The binder, a nanobody, covered a helical surface of the bacterial protein FlgN, where exposed hydrophobic side chains lay among charged ones, most of them acidic. Every structure and binding effect described here was computed, and none was measured.

Target sequence: MEQFFVGFETLAKLYGSLAEANMFFYRNHEDVDNFRNLIEQRAMVIEDTEVIFSELKSKFFDKFGEENITHANLIDFIYAVVEKIPETADYAKQVTDSLRELVETNKLVEKKVGSFQEKLKTEVGKVRQTSKSLTGYRQLETYGSCFINKIK

Starting nanobody: QVQLVETGGGLVQAGGSLRLSCVASGGTFINLDMGWFRQAPGKERDFVAGIKWFAGSTYYQDSVKGRFTISRDNAKNTVYLQMNSLKPEDTAVYYCKAEVIIRGGTITPGDVWGRGTLVTVSS

In silico complex, binder last:
């Protein structure tokens, strides 16, 4: 019983912190180090949310024996918990609200990253046309390639 | 066990400056928020300044806005409080606080407090 309340609280805090980081990145200066930091933070948080989700599914199966729920996505699982344990409803809402914010802010980050990548492509194209210097071309292409690899 | 260690307190004249540091270490954790609280003699512990760890956004009690600046070093899990234009009213024990996700046997939220560092501002 208590593990579902704590688990939902933890998920909400983790998703919420990423949504806040997305918005700060979206509103501020484009920077390779800021992109790298955001990507590293996302990976760390996503790993923990997956562990929490797996643990909650295991506890739900142990308590209620519903095998179908072990294959549910997060949203369907959260609703299944609320159905069995209505007292979790406010905590479940915190999770779904924070996840919605994360999804919405992810779209903003993707748009900003896309614009930055297009700017780099345009600048590389200009260098190729106006200068055939191997030094100038290699410097811009190396920068763009390094940046793209860090995003991925 | 996650631990917070404050440094940088001391005695300073009114109008002077101090810089506090707080290092979070120990155990396995994700830092969500770090900040500073202070407690003057006979008073309750009051919020001073905070920083959202991932976002980097900062927030302050009104009485310190413009005089105090909070900042962080993500790689070192360290938060700093630059205190300028200090007043005798700023005299207090300053405590670091971190809101964390603790990665123990179960992944759970937690609040961690430092031991405090004394700041004395003389007239």
């Amino acid at each position: 019983m208590e593990q579902f309340f704590v688990g939902f609280e933890t998920l909400a805090k983790l998703y919420g912190s990423l949504a806040e980081a997305n918005m700060f990145f979206y509103r501020n200066h484009e920077d390779v180090d800021n992109f790298r930091n955001l990507i590293e933070q996302r990976a760390m948080v996503i790993e923990d949310t997956e562990v929490i989700f797996s643990e909650l599914k295991s506890k739900f199966f142990d308590k209620f024996g519903e095998e179908n729920i072990t294959h549910a996505n997060l949203i369907d699982f959260i609703y299944a918990v609320v159905e069995k344990i209505p007292e979790t409803a406010d905590y479940a809402k915190q999770v779904t609200d924070s996840l919605r914010e994360l999804v919405e802010t992810n779209k903003l980050v993707e748009k900003k990253v896309g614009s930055f990548q297009e700017k780099l492509k345009t600048e590389v194209g200009k260098v190729r046309q106006t200068s055939k210097s191997l030094t100038g071309y290699r410097q811009l292409e190396t920068y763009g390639s390094c940046f793209i690899n860090k995003i991925k | 066990q996650v631990q917070l260690v404050e440094t940088g307190g001391g005695l300073v004249q009114a109008g002077g400056s101090l810089r506090l540091s707080c290092v979070a270490s120990g155990g396995t954790f994700i830092n969500l928020d770090m900040g500073w609280f202070r407690q003057a003699p006979g008073k309750e512990r009051d919020f001073v300044a905070g920083i959202k760890w991932f976002a980097g956004s900062t927030y302050y009690q009104d009485s310190v806005k413009g005089r105090f600046t909070i900042s962080r070093d993500n790689a070192k899990n360290t938060v700093y409080l630059q205190m300028n234009s200090l007043k005798p009213e700023d005299t207090a024990v300053y405590y670091c606080k971190a809101e964390v996700i603790i990665r123990g046997g179960t992944i759970t939220p937690g609040d961690v407090w430092g031991r405090g560092t004394l700041v004395t501002v003389s007239s």

Numbering runs sequentially along each chain and follows no antibody scheme. In the starting model, the binder's CDR1 loop met target Met44 and Val45, CDR2 extended from there to Glu20 and Phe24, and CDR3 reached from Thr10 and Lys13 across to Asp48 and Ile52.

## Step 1: K52R

The CDR2 replacement K52R was disfavored by the calculation. Binder Lys52 had rested against target Glu20, whereas the arginine variant could not be placed reliably. Since the charge was preserved, the bulkier guanidinium group may have been the difficulty.

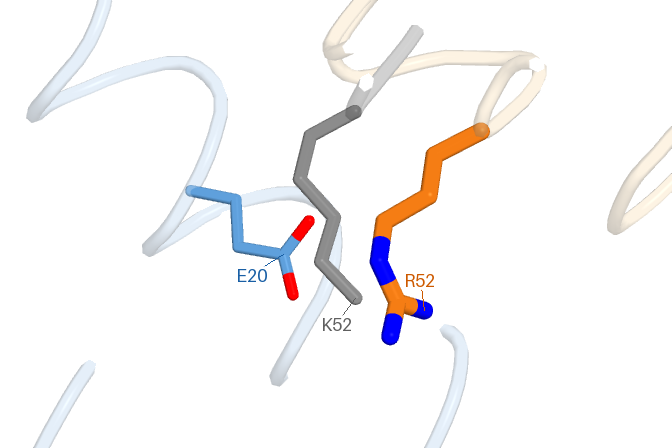
K52R beside target Glu20, with the old side chain gray, the new one orange and the target blue. Only one of the repeated predictions is pictured each time, with dashes for its possible hydrogen bonds; the discussion ignores those that don't recur across predictions.

## Step 2: I107E

Predicted affinity fell sharply with I107E in CDR3. The isoleucine had lain against target Asp48, Val51 and Ile52, and the variant had no dependable binding mode. Glutamate probably gave up hydrophobic contact while bringing a negative charge close to Asp48.

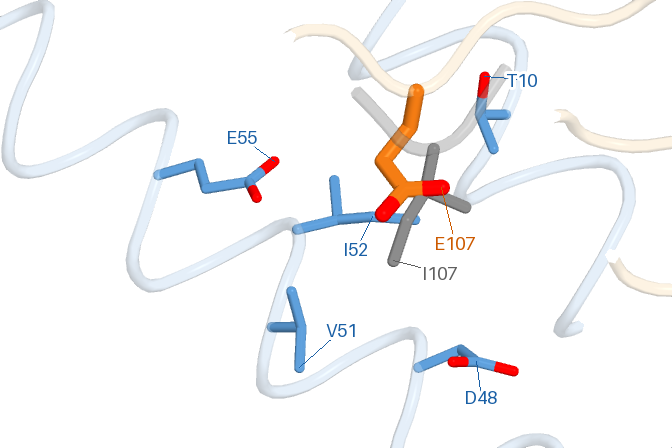
I107E with target Thr10, Asp48, Val51, Ile52 and Glu55.

## Step 3: A55V

A55V in CDR2 made a much poorer predicted binder. The alanine's methyl group had fitted against target Glu20 and Phe24. With valine, the nanobody's placement became uncertain, suggesting too little room for a branched side chain.

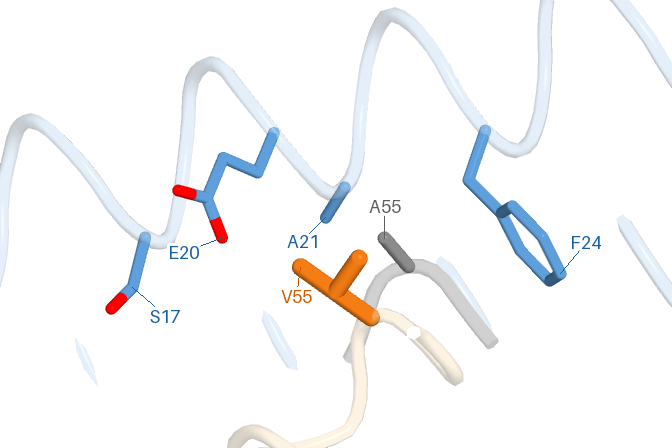
A55V with target Ser17, Glu20, Ala21 and Phe24.

## Step 4: F54I

Predicted binding was stronger with F54I in CDR2, and this variant became the current lead. Phenylalanine had contacted target Ser17, Gln41, Met44 and Val45. Isoleucine sat against Ser17, Leu18 and Val45, and the nanobody shifted.

Binder Ile30 exchanged target Met44 for Leu14, binder Ala55 reached target Ala21, and binder Asn74 hydrogen-bonded to target Gln41. Binder Ile101 and Arg103 lost their packing with target Leu14 and Asp48, respectively. The smaller hydrophobic side chain may have let the loops settle more snugly.

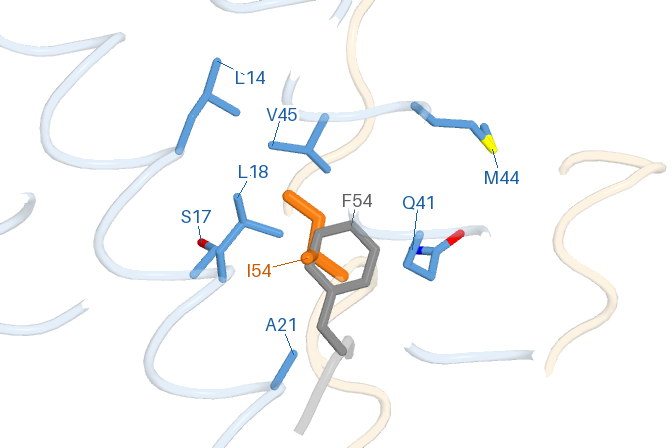
F54I among target Ser17, Leu18, Gln41, Met44 and Val45.

## Step 5: I30P

By the model, I30P in CDR1 was far less likely to bind than the current lead. Isoleucine had touched target Leu14 and Asp48, and no trustworthy complex emerged without it. Proline has less reach and restricts the backbone, so it may have distorted the loop.

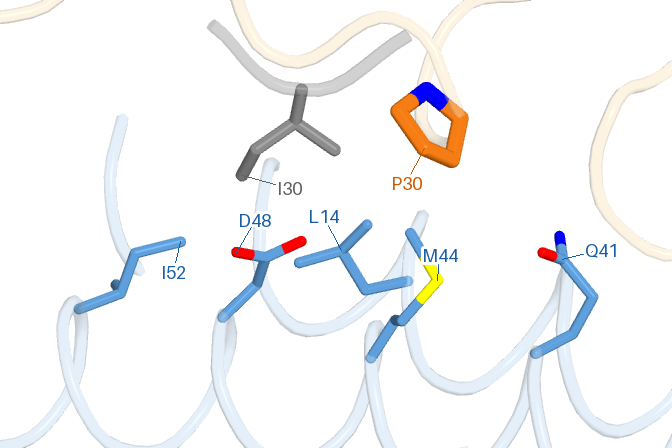
I30P laid onto the earlier design's pose, with target Leu14, Gln41, Met44, Asp48 and Ile52.

## Step 6: I101N

The calculation strongly disfavored I101N in CDR3. Isoleucine had covered target Thr10, while the variant's position was unresolved. Asparagine is similar in size but polar, which pointed to a need for nonpolar contact here.

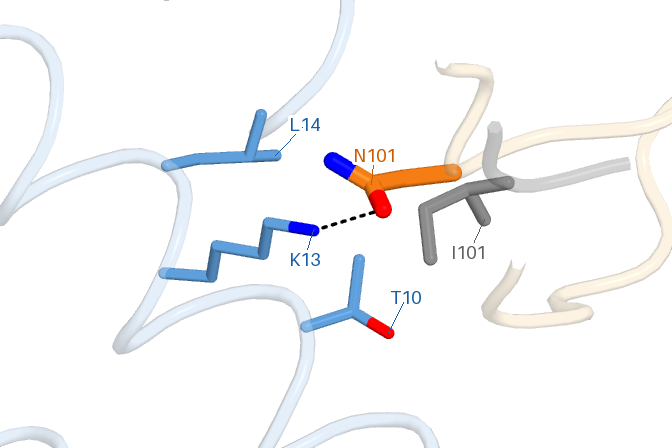
I101N with target Thr10, Lys13 and Leu14.

## Step 7: S57E

With S57E in CDR2, predicted binding was much weaker. Serine had sat against target Phe24, but glutamate found no consistent partner, perhaps because a carboxylate suits an aromatic face poorly. Binder Ala55 gained target Phe24 and lost Glu20, binder Ile30 left target Leu14, and the hydrogen bond from binder Asn74 to target Gln41 disappeared.

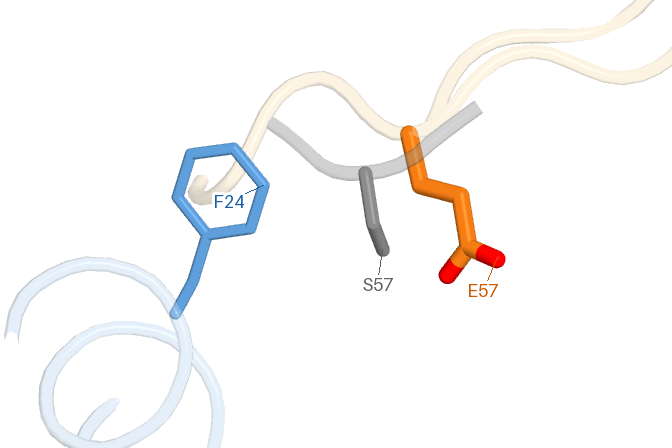
S57E beside target Phe24.

## Step 8: I101F

I101F lowered predicted affinity steeply. The phenylalanine kept target Thr10 and added Lys13, while binder Pro109 lost target Val6. These modest changes did not explain so large a drop. Together with step 6, the result suggested that shape mattered here as well as hydrophobicity.

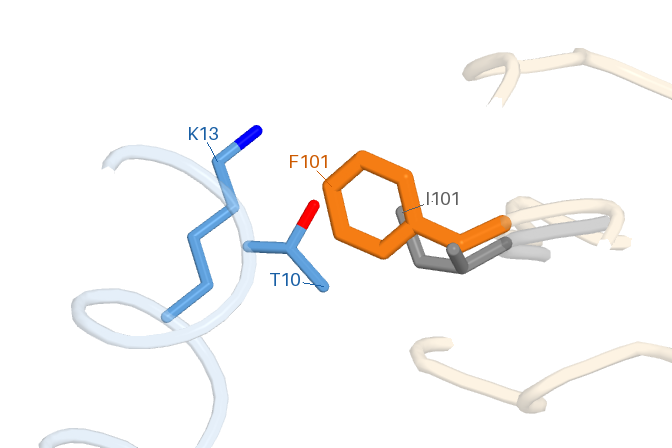
I101F with target Thr10 and Lys13.

## Step 9: I107Y

I107Y gave a better predicted binder and joined F54I in the current lead. In the preceding lead, isoleucine had contacted target Val6, Thr10 and Ile52, with a backbone hydrogen bond to Gln3. Tyrosine lay against target Asp48, Val51 and Ile52, hydrogen-bonded to Asp48 and made a backbone hydrogen bond to Thr10. Unlike glutamate, it offered both a nonpolar ring and a hydrogen-bond donor, which plausibly suited this mixed patch.

Elsewhere, binder Pro109 gained target Glu9 and Lys13, and the salt bridge from binder Lys52 to target Glu20 became a simple contact. Binder Gly105 lost its backbone hydrogen bond to target Lys59, and binder Thr106 drew back from target Gln3.

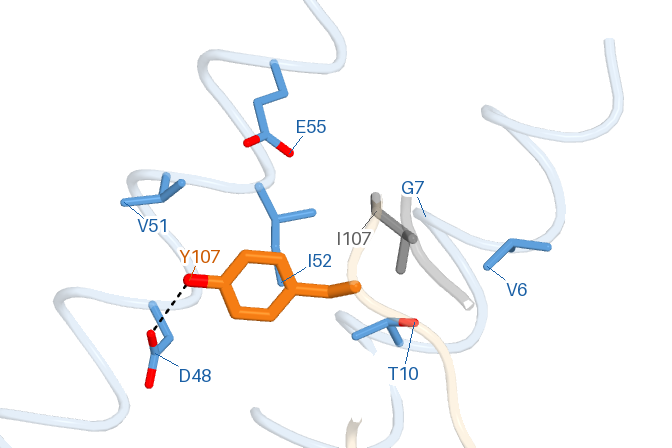
I107Y with target Val6, Thr10, Asp48, Val51 and Ile52.

## Step 10: K52R

Repeated on the current lead, K52R was heavily disfavored by the calculation. Lysine had contacted target Glu20. The nanobody now adopted a different pose, with arginine against target Met44 and salt-bridged to Asp48. That new pairing apparently did not make up for leaving the earlier arrangement.

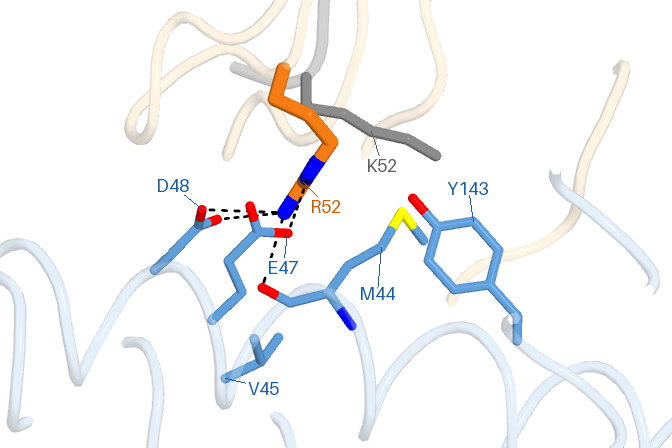
K52R with the old binder laid onto the new pose, near target Met44, Val45, Glu47, Asp48 and Tyr143.

## Step 11: L32F

The CDR1 replacement L32F left predicted binding far weaker. Leucine had leaned on target Lys13, whose long hydrocarbon stem can support nonpolar contact. The variant could not be positioned with confidence, possibly because the rigid ring crowded this site.

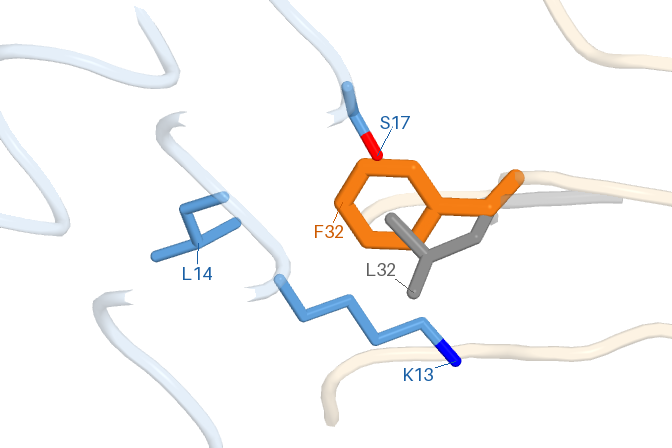
L32F with target Lys13, Leu14 and Ser17.

## Step 12: I54S

I54S produced a far poorer predicted binder. Isoleucine had rested on target Val45, and the serine variant lacked a convincing pose. Small size alone therefore seemed not to account for step 4, and the position probably needed a medium-sized hydrophobic group.

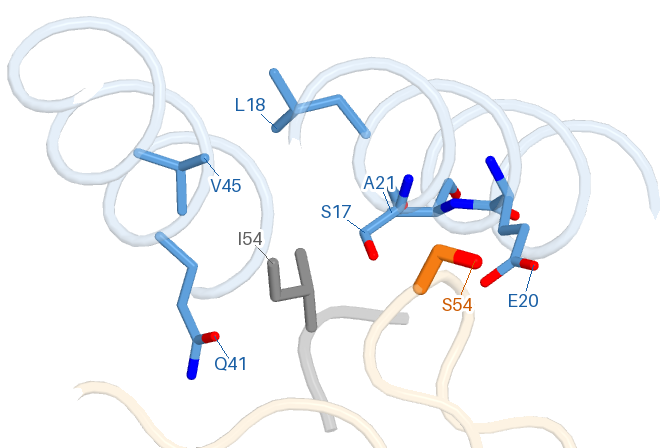
I54S laid onto the earlier design's pose, with target Ser17, Leu18, Ala21, Gln41 and Val45.

## Step 13: R103Q

Predicted affinity fell with R103Q in CDR3. Arginine's salt bridge to target Asp48 became a hydrogen bond from neutral glutamine. The partner was unchanged, so the missing positive charge was the likely cost.

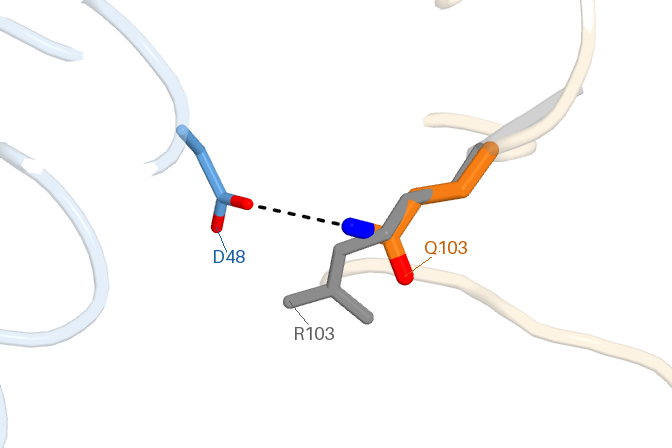
R103Q beside target Asp48.

## Step 14: G105R

The calculation favored G105R in CDR3, and it was carried into the current lead. Both glycine and arginine only grazed target Glu55, and binder Tyr107 lost its backbone hydrogen bond to target Thr10. The contacts did not explain the gain, though longer-range attraction to the acidic surface was one possibility.

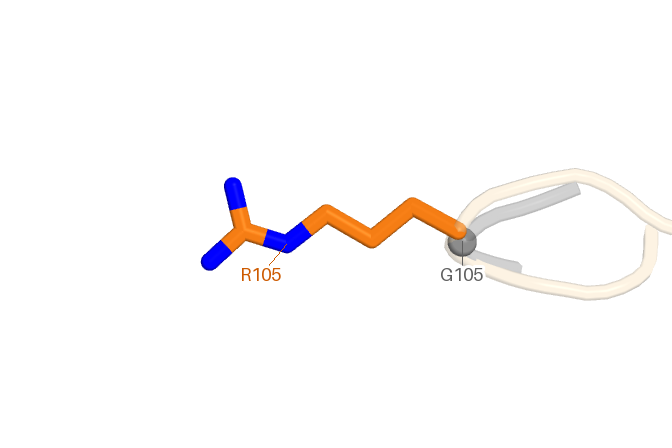
G105R, with no target residue close enough to be drawn.

## Step 15: T106K

T106K in CDR3 left predicted affinity about the same and was not kept. Threonine had brushed target Gln3 and Glu55, and lysine only skimmed Gln3. Extra positive charge on this loop thus did not seem to help automatically.

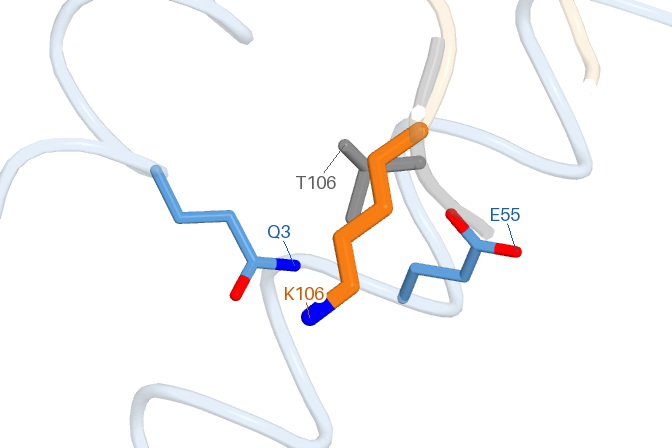
T106K with target Gln3 and Glu55.

## Step 16: A55G

Predicted binding was essentially unchanged by A55G, so the current lead retained alanine. Contact with target Glu20 and Ala21 gave way to a backbone hydrogen bond to Gln41. Binder Trp53 and Tyr107 also gained backbone hydrogen bonds, to target Gln41 and Thr10 respectively. These may have offset the lost methyl group.

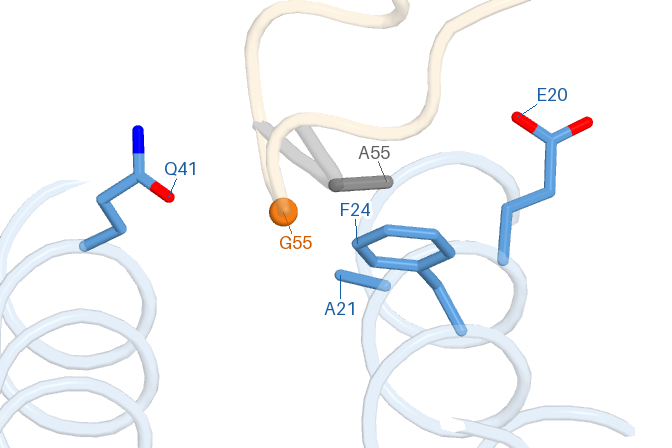
A55G with target Glu20, Ala21, Phe24 and Gln41.

## Step 17: R103K

By the model, R103K was about as likely to bind as the current lead, and it was not adopted. Lysine preserved the salt bridge to target Asp48, and binder Lys52 gained one to target Glu20. Set beside step 13, this suggested that binder position 103 depended more on charge than on arginine's shape.

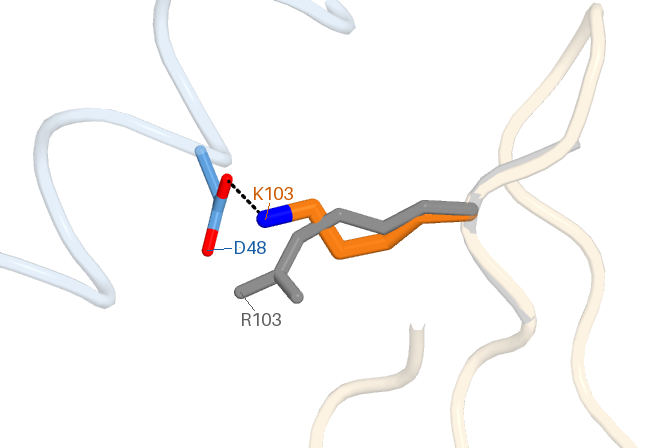
R103K beside target Asp48.

## The final design and what FlgN wants

The best design carried F54I, I107Y and G105R. It was a far better predicted binder than the starting nanobody, and its interface was modelled with confidence.

Final nanobody: QVQLVETGGGLVQAGGSLRLSCVASGGTFINLDMGWFRQAPGKERDFVAGIKWIAGSTYYQDSVKGRFTISRDNAKNTVYLQMNSLKPEDTAVYYCKAEVIIRGRTYTPGDVWGRGTLVTVSS

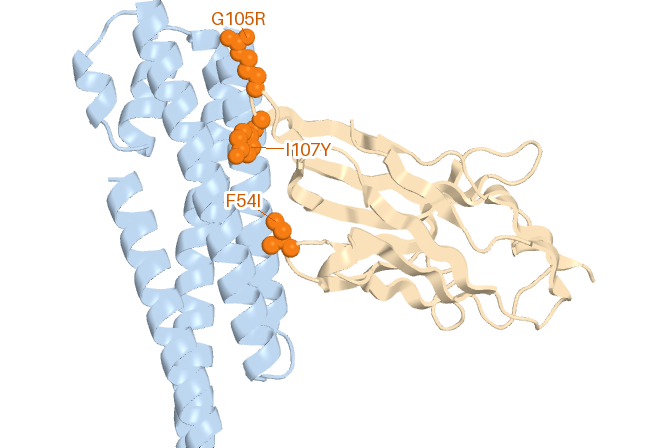
The final complex, with FlgN pale blue, the nanobody pale orange and the side chains changed by F54I, I107Y and G105R as orange spheres.

The predictions favored aliphatic side chains across the middle of the interface: binder Ile54 on target Ser17 and Val45, binder Ile30 on target Leu14 and Asp48, binder Leu32 on target Lys13, and binder Ile101 on target Thr10. Around target Asp48, they favored a positive charge at binder position 103 and a tyrosine at 107, which also covered target Val51 and Ile52. Near target Glu20 and Phe24, they preferred lysine at binder position 52, alanine or glycine at 55, and serine at 57. Arginine at binder position 105 was favored without a clear structural reason. Binder Glu99 formed a salt bridge with target Lys13, and binder Pro109 lay against target Glu9 and Lys13, but neither was varied.

The calculations argued against glutamate at binder positions 57 and 107, polar replacements at 54 and 101, proline at 30 and loss of the charge at 103. They also disfavored extra bulk in the form of phenylalanine at 32, 54 or 101, valine at 55 and arginine at 52.